# Editing a minibinder against a PaaI family thioesterase

The target is a PaaI family thioesterase from Gammaproteobacteria.

Target sequence: MAIQDHYDPDFQVCYGCGARNDKGLHLKSYIDGDRVVAEYLPQAHEMGVPGVAYGGLIASLIDCHGIATGAAHFLAEYSGHPPRCVTASLHVEYRAPTPIDGTPMTLTARVTDSSARKAVVEVQVYAGGTLTAEGRVVAVRYRG

Starting binder: GTVVISNMTDEEVDRLDELMDKYANDPELDKEFDDFMDAYFKGDPSAPPTFSKSDDEDVKEFKRLMEKMMANI

Co-folded model of the target and the binder:
């Protein structure tokens, strides 16, 4: 079950990952050992230029994946569901074009620093074997 | 290229984090953090709740940084 599926229903409306947003991207992130992973297949309408995924799409996925990774980090301290997190900072480095050609994006993330309410998350985005973007998301735990 | 999508500098994030850690053992301020966030998500964001101890300079800075973070949402 994806991390986003465990969020409180009132917080499942996000454009990037909200399970209850019929027009959203529906990103789903999964704990895989010491990291968090997701897959996303960019669609034709999500191009920024012909055949290349829009940079804003990639930033949206990094943001949501980073927040999910931060929420999962805090999960061990809460009663079986991830706490809500908000983005305090989002940095994105675009490294190469992400094509729209049937190749899914794969995202991987890990927490690199944390405190009582903060998690710093590093995110990598691959298209096939190519690193196309990286991100740093600072997640701040809201309720808990 | 690099894109930064945040109105907070790394230094401001670090300072907010420092204050959150300082106040983690103050149940009143810890609860007020959550109530402040609730005002933006579930209440009237034009009139968020105030923090007790509002004359303390660190509390004033905490509130300012919280407001800055919530502008990203």

All structures and effects on binding described here were computed, not measured.

## Trial 1: methionine 69 to tryptophan, isoleucine 73 to leucine

The binder's Met69, in its third helix, rested on target Val86, Ala88 and Val140, and its terminal Ile73 touched Val86. The calculation strongly disfavored the pair, so the starting design remained the reference, the design to beat.

The variant could not be placed reliably. Tryptophan may have been too bulky for this hydrophobic patch, though neither edit was tested alone.

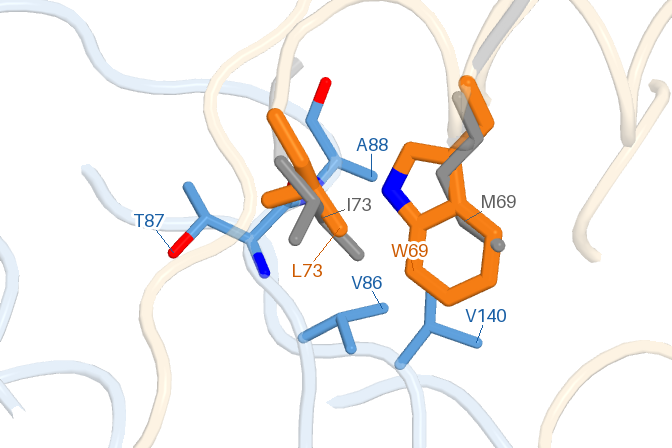
Methionine 69 to tryptophan and isoleucine 73 to leucine, overlaid on the earlier pose, with old side chains gray, new ones orange and target Val86, Thr87, Ala88 and Val140 blue. Here and below, any dashes link polar atoms that lie close in one sampled model; the text counts only contacts that most of the models share.

## Trial 2: valine 4 to threonine, valine 13 to leucine, aspartate 21 to asparagine, aspartate 30 to asparagine

Val4, on the binder's strand, lay against target His91. In the first helix, Val13 touched target Val138 and Asp21 grazed Ser115 and Ala116. In the second, Asp30 formed a salt bridge with target Arg117. Computed binding went up, and this variant became the reference.

Thr4 hydrogen-bonded to target His91, Asn21 to the backbone of Ala116, and Asn30 to Arg117, while Leu13 only brushed Ala88 and Ser89. Binder Asp38 traded target Tyr142 for a salt bridge with Arg84. The added hydrogen bonds plausibly helped, but no single edit can take the credit.

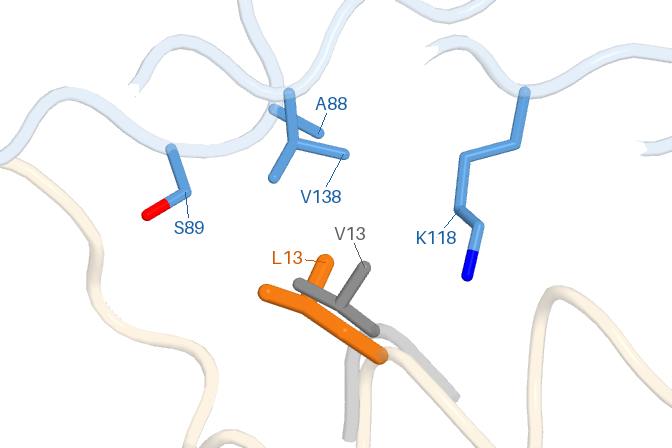
Valine 13 to leucine, beside target Ala88, Ser89, Lys118 and Val138.

## Trial 3: glycine 1 to serine, leucine 13 to serine, lysine 42 to methionine

Binder Gly1 paired with the backbone of target Tyr94, Leu13 skimmed Ala88 and Ser89, and Lys42 touched Phe11 near the like-charged Arg84. Predicted affinity was lower, and the edits were dropped.

Ser1 and Met42 kept their contacts with target Tyr94 and Phe11, but Ser13 had no lasting partner. Losing a hydrophobic helix residue may have outweighed any relief of charge repulsion.

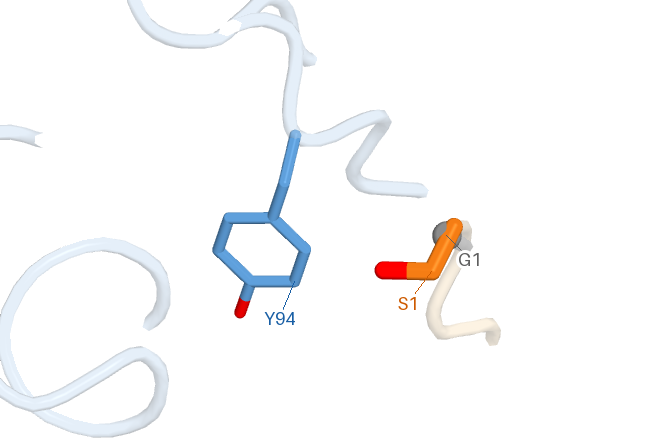
Glycine 1 to serine, next to target Tyr94.

## Trial 4: aspartate 10 to threonine, asparagine 21 to glutamine, lysine 31 to glutamate, lysine 42 to arginine

Binder Asp10 and Lys31 hardly reached target Arg136 and Arg143, respectively. Asn21 bonded to the target's Ala116 backbone, and Lys42 leaned on Phe11. The variant was inferior by the score and was discarded.

Thr10 lost touch, but Gln21 kept its bond, Glu31 formed a salt bridge with target Arg143, and Arg42 paired with target Asp8 and Asp10 while staying near Arg84. These contacts do not explain the decline, and extra salt bridges evidently do not guarantee a better prediction.

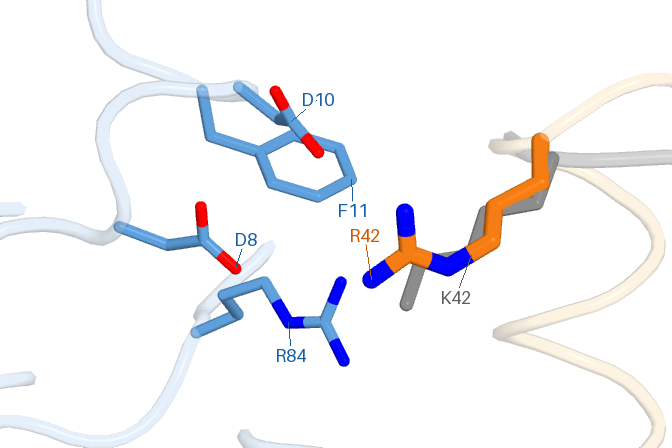
Lysine 42 to arginine, among target Asp8, Asp10, Phe11 and Arg84.

## Trial 5: valine 3 to asparagine, serine 6 to phenylalanine, asparagine 30 to glutamate

Binder Val3 paired with the backbone of target Val92 and lay against Tyr94. Ser6 hydrogen-bonded to the target's Ala88 backbone, and Asn30 to Arg117. Computed binding fell sharply, leaving the reference in place.

Glu30 made a salt bridge with target Arg117, but Asn3 and Phe6 barely met the target, and binder Thr4 and Ile5 lost their hydrogen bonds. The strand pairing seems to have loosened, perhaps because asparagine suits strands poorly and phenylalanine lacks serine's hydroxyl.

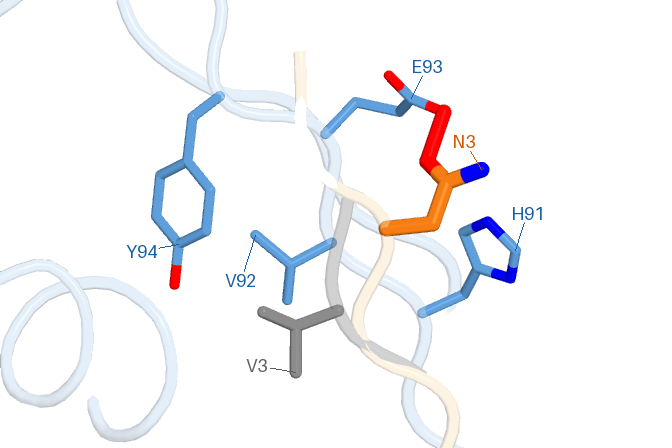
Valine 3 to asparagine, along target His91, Val92, Glu93 and Tyr94.

## Trial 6: aspartate 44 to glutamine, threonine 50 to glutamate, isoleucine 73 to glutamine

The binder's loop residues Asp44 and Thr50 had no steady partner, and Ile73 only grazed target Thr87. The set was predicted to be harmless but offered no gain, so it was not kept.

Gln44 and Glu50 stayed off the interface. Gln73 touched target Val86 and hydrogen-bonded to the Thr87 backbone, without a net benefit in this combination.

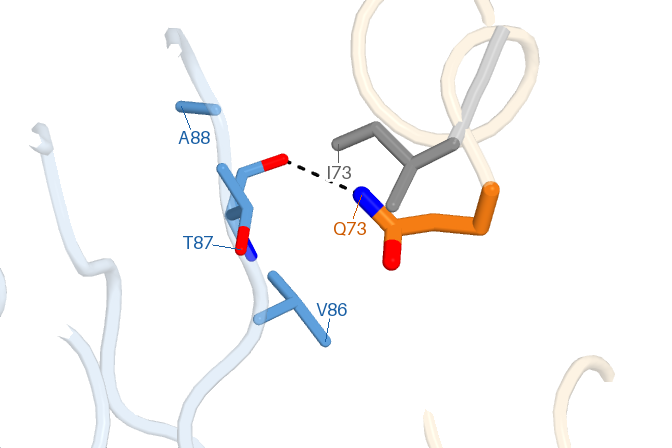
Isoleucine 73 to glutamine, near target Val86, Thr87 and Ala88.

## Trial 7: asparagine 21 to alanine, methionine 37 to phenylalanine

Binder Asn21 bonded to the backbone of target Ala116, while Met37, in the second helix, nestled against Val86 and Tyr142. These edits were predicted to be harmful and were set aside.

Ala21 lost the bond. Phe37 kept both neighbors, but binder Asp38 lost its salt bridge with target Arg84. Either the missing amide or a rigid ring nudging the helix could be responsible.

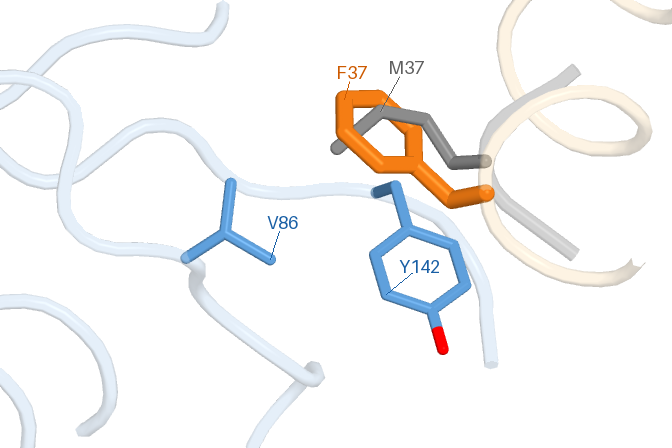
Methionine 37 to phenylalanine, against target Val86 and Tyr142.

## Trial 8: threonine 2 to serine, leucine 13 to isoleucine

Binder Thr2 touched target His91 and Glu93, and Leu13 brushed Ala88 and Ser89. Predicted affinity was essentially unchanged, and the reference stood.

Ser2 retained only target Glu93, and Ile13 made glancing contacts that extended to Lys118 and Val138. Both edits largely preserved the chemistry, which may explain the tie.

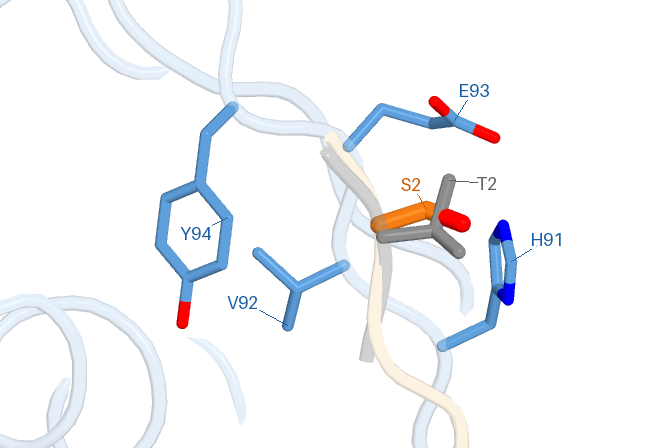
Threonine 2 to serine, facing target His91, Val92, Glu93 and Tyr94.

## Trial 9: aspartate 17 to asparagine, asparagine 30 to tyrosine, phenylalanine 41 to alanine

Binder Asp17 hydrogen-bonded to target Ser115 and formed a salt bridge with Lys118. Asn30 held target Arg117, and Phe41 covered Val86 and Tyr142. The variant was far inferior by the score and was rejected.

No dependable pose emerged. Removing a charge, enlarging a polar contact and stripping away hydrophobic bulk may together have weakened too many anchors.

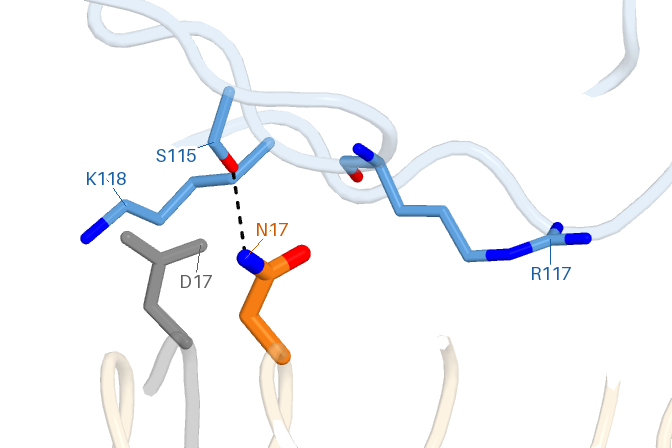
Aspartate 17 to asparagine, by target Ser115, Arg117 and Lys118.

## Trial 10: aspartate 17 to isoleucine, methionine 69 to leucine

Binder Asp17 engaged target Ser115 and Lys118, while Met69 sat on Val86, Ala88 and Val140. Computed binding went down, and neither edit was retained.

Leu69 kept the same neighbors. Ile17 still touched target Lys118 but could form neither a salt bridge nor a side-chain hydrogen bond, and binder Asn21 lost its bond to target Ala116. The missing carboxylate is the likelier cause.

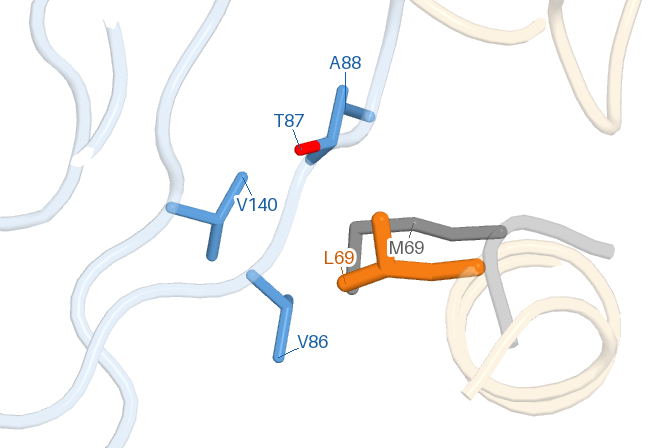
Methionine 69 to leucine, over target Val86, Thr87, Ala88 and Val140.

## Trial 11: threonine 2 to serine, isoleucine 73 to glutamine

Binder Thr2 lay against target His91 and Glu93, and Ile73 scarcely reached Thr87. The calculation favored this pair, making it the new reference.

Ser2 kept target Glu93, and Gln73 hydrogen-bonded to the Thr87 backbone, possibly securing the binder's tail. Each edit had appeared in a neutral trial, so the gain may require both, or their earlier companions may have masked it.

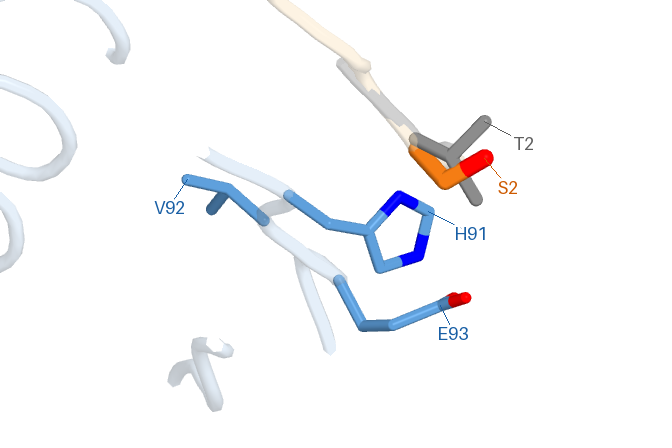
Threonine 2 to serine, alongside target His91, Val92 and Glu93.

## Trial 12: isoleucine 5 to valine, aspartate 14 to lysine

Binder Ile5 met target Leu90 through both backbone pairing and side-chain packing, whereas Asp14 had no regular partner. Computed binding held level, and the edits were not adopted.

Val5 preserved both interactions, and Lys14 stayed clear of the target. A smaller branched, strand-friendly residue apparently sufficed at position 5.

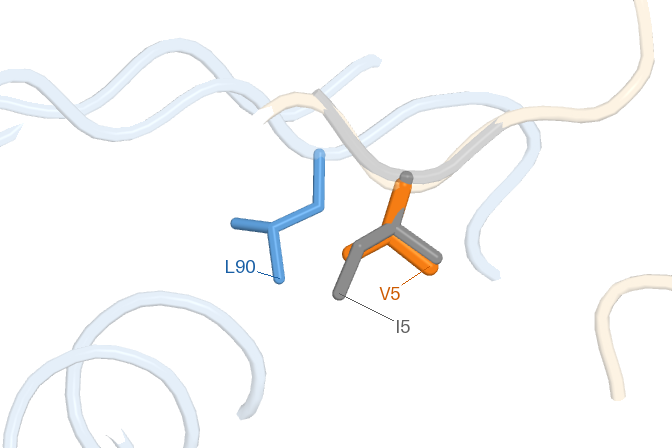
Isoleucine 5 to valine, against target Leu90.

## Trial 13: methionine 8 to leucine, tyrosine 23 to phenylalanine, phenylalanine 41 to methionine

Binder Met8 and Tyr23 made no sustained target contact, while Phe41 touched target Phe11, Val86 and Tyr142. This variant was superior by the score and took over as the reference.

Met41 kept target Val86 and Tyr142, and binder Leu13 settled onto target Val138. Flexible methionine may have fitted the patch better, although Leu8 and Phe23, still off the interface, could have acted through the binder's fold.

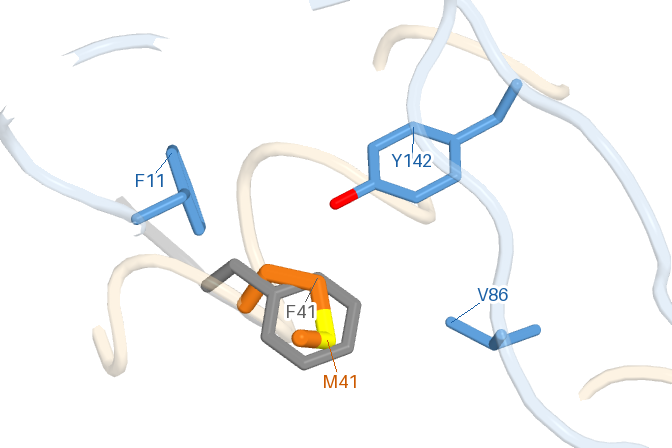
Phenylalanine 41 to methionine, with target Phe11, Val86 and Tyr142.

## Trial 14: glutamate 11 to alanine, leucine 29 to isoleucine

Neither Glu11 in the binder's first helix nor Leu29 in its second held on to the target. Predicted affinity stayed about the same, and so the reference was kept.

The replacements also made no steady contact, which probably explains their lack of effect.

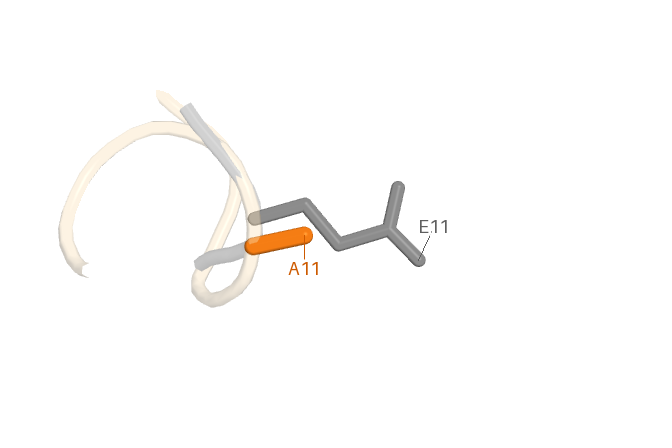
Glutamate 11 to alanine, with no target residue close enough to draw.

## Trial 15: glutamate 11 to alanine, asparagine 25 to aspartate

Binder Glu11 and the loop residue Asn25 both lay outside the interface. The calculation was indifferent to the pair, which was not carried forward.

Ala11 and Asp25 found no partners, suggesting that charge matters little at these sites.

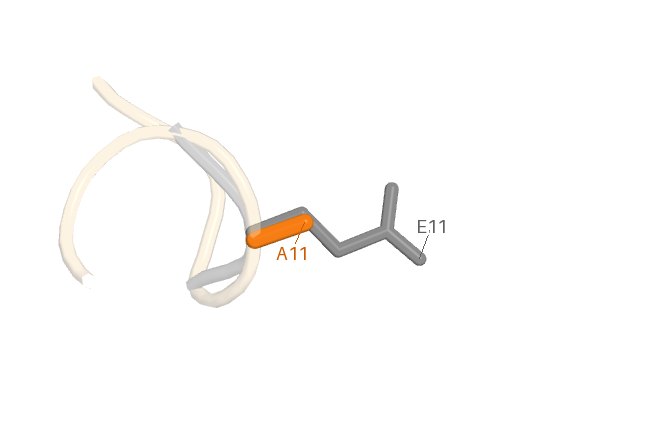
Glutamate 11 to alanine, too far from the target for any of its residues to appear.

## Trial 16: isoleucine 5 to arginine, phenylalanine 33 to tyrosine, aspartate 38 to asparagine

Binder Ile5 paired with and packed against target Leu90, Phe33 lay on Arg117 and Tyr142, and Asp38 formed a salt bridge with Arg84. Predicted affinity was much lower, and the edits were abandoned.

Tyr33 and Asn38 gained hydrogen bonds to the backbones of target Arg141 and Arg143, but the salt bridge vanished. Arg5 kept its backbone pairing without the hydrophobic contact. Those losses probably outweighed the new bonds.

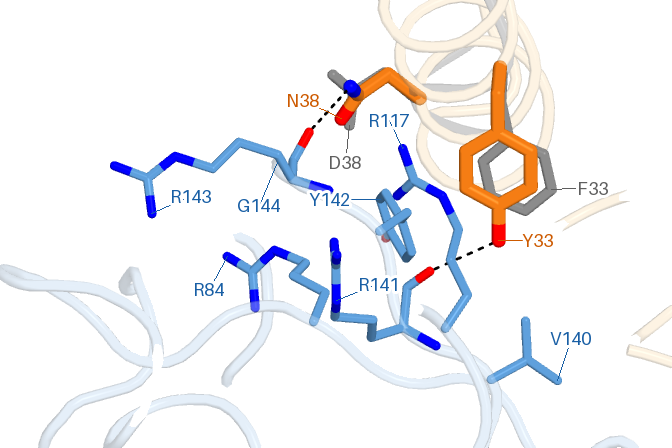
Phenylalanine 33 to tyrosine and aspartate 38 to asparagine, near target Arg84, Arg117 and Val140 through Gly144.

## The final design

The best design came from trial 13 and was far superior to the start by the score, with a confidently predicted interface. It combined the edits of trials 2, 11 and 13: Ser2, Thr4, Leu8, Leu13, Asn21, Phe23, Asn30, Met41 and Gln73.

Final binder: GSVTISNLTDEELDRLDELMNKFANDPELNKEFDDFMDAYMKGDPSAPPTFSKSDDEDVKEFKRLMEKMMANQ

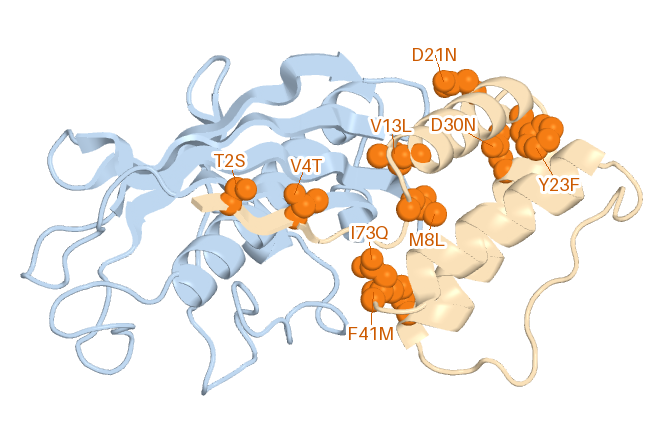
The final complex, with the target pale blue, the binder pale orange and side chains that differ from the start as orange spheres.

## What this target wants

Because edits came in groups, these preferences are inferences. The predictions favor a binder strand paired with target Leu90 through Tyr94, with valine at binder position 3, threonine at 4, isoleucine or valine at 5 and serine at 6.

They also favor hydrophobic side chains over target Val86, Ala88, Val138, Val140 and Tyr142. Binder Leu13, Phe33 and methionines 20, 37, 41, 69 and 70 supplied these.

Around that patch, the favored polar contacts are binder Asp17 with target Ser115 and Lys118, Asp34 with Arg117, and Asp38 with Arg84. Neutral amides at binder positions 21, 30 and 73 suit target Ala116, Arg117 and Thr87, respectively.

The predictions argue against disrupting the strand, removing the charge at binder position 17 or 38, putting aromatic rings at 37 or 69, and shrinking 13 to serine or 41 to alanine. Adding salt bridges or hydrogen bonds did not by itself raise predicted affinity.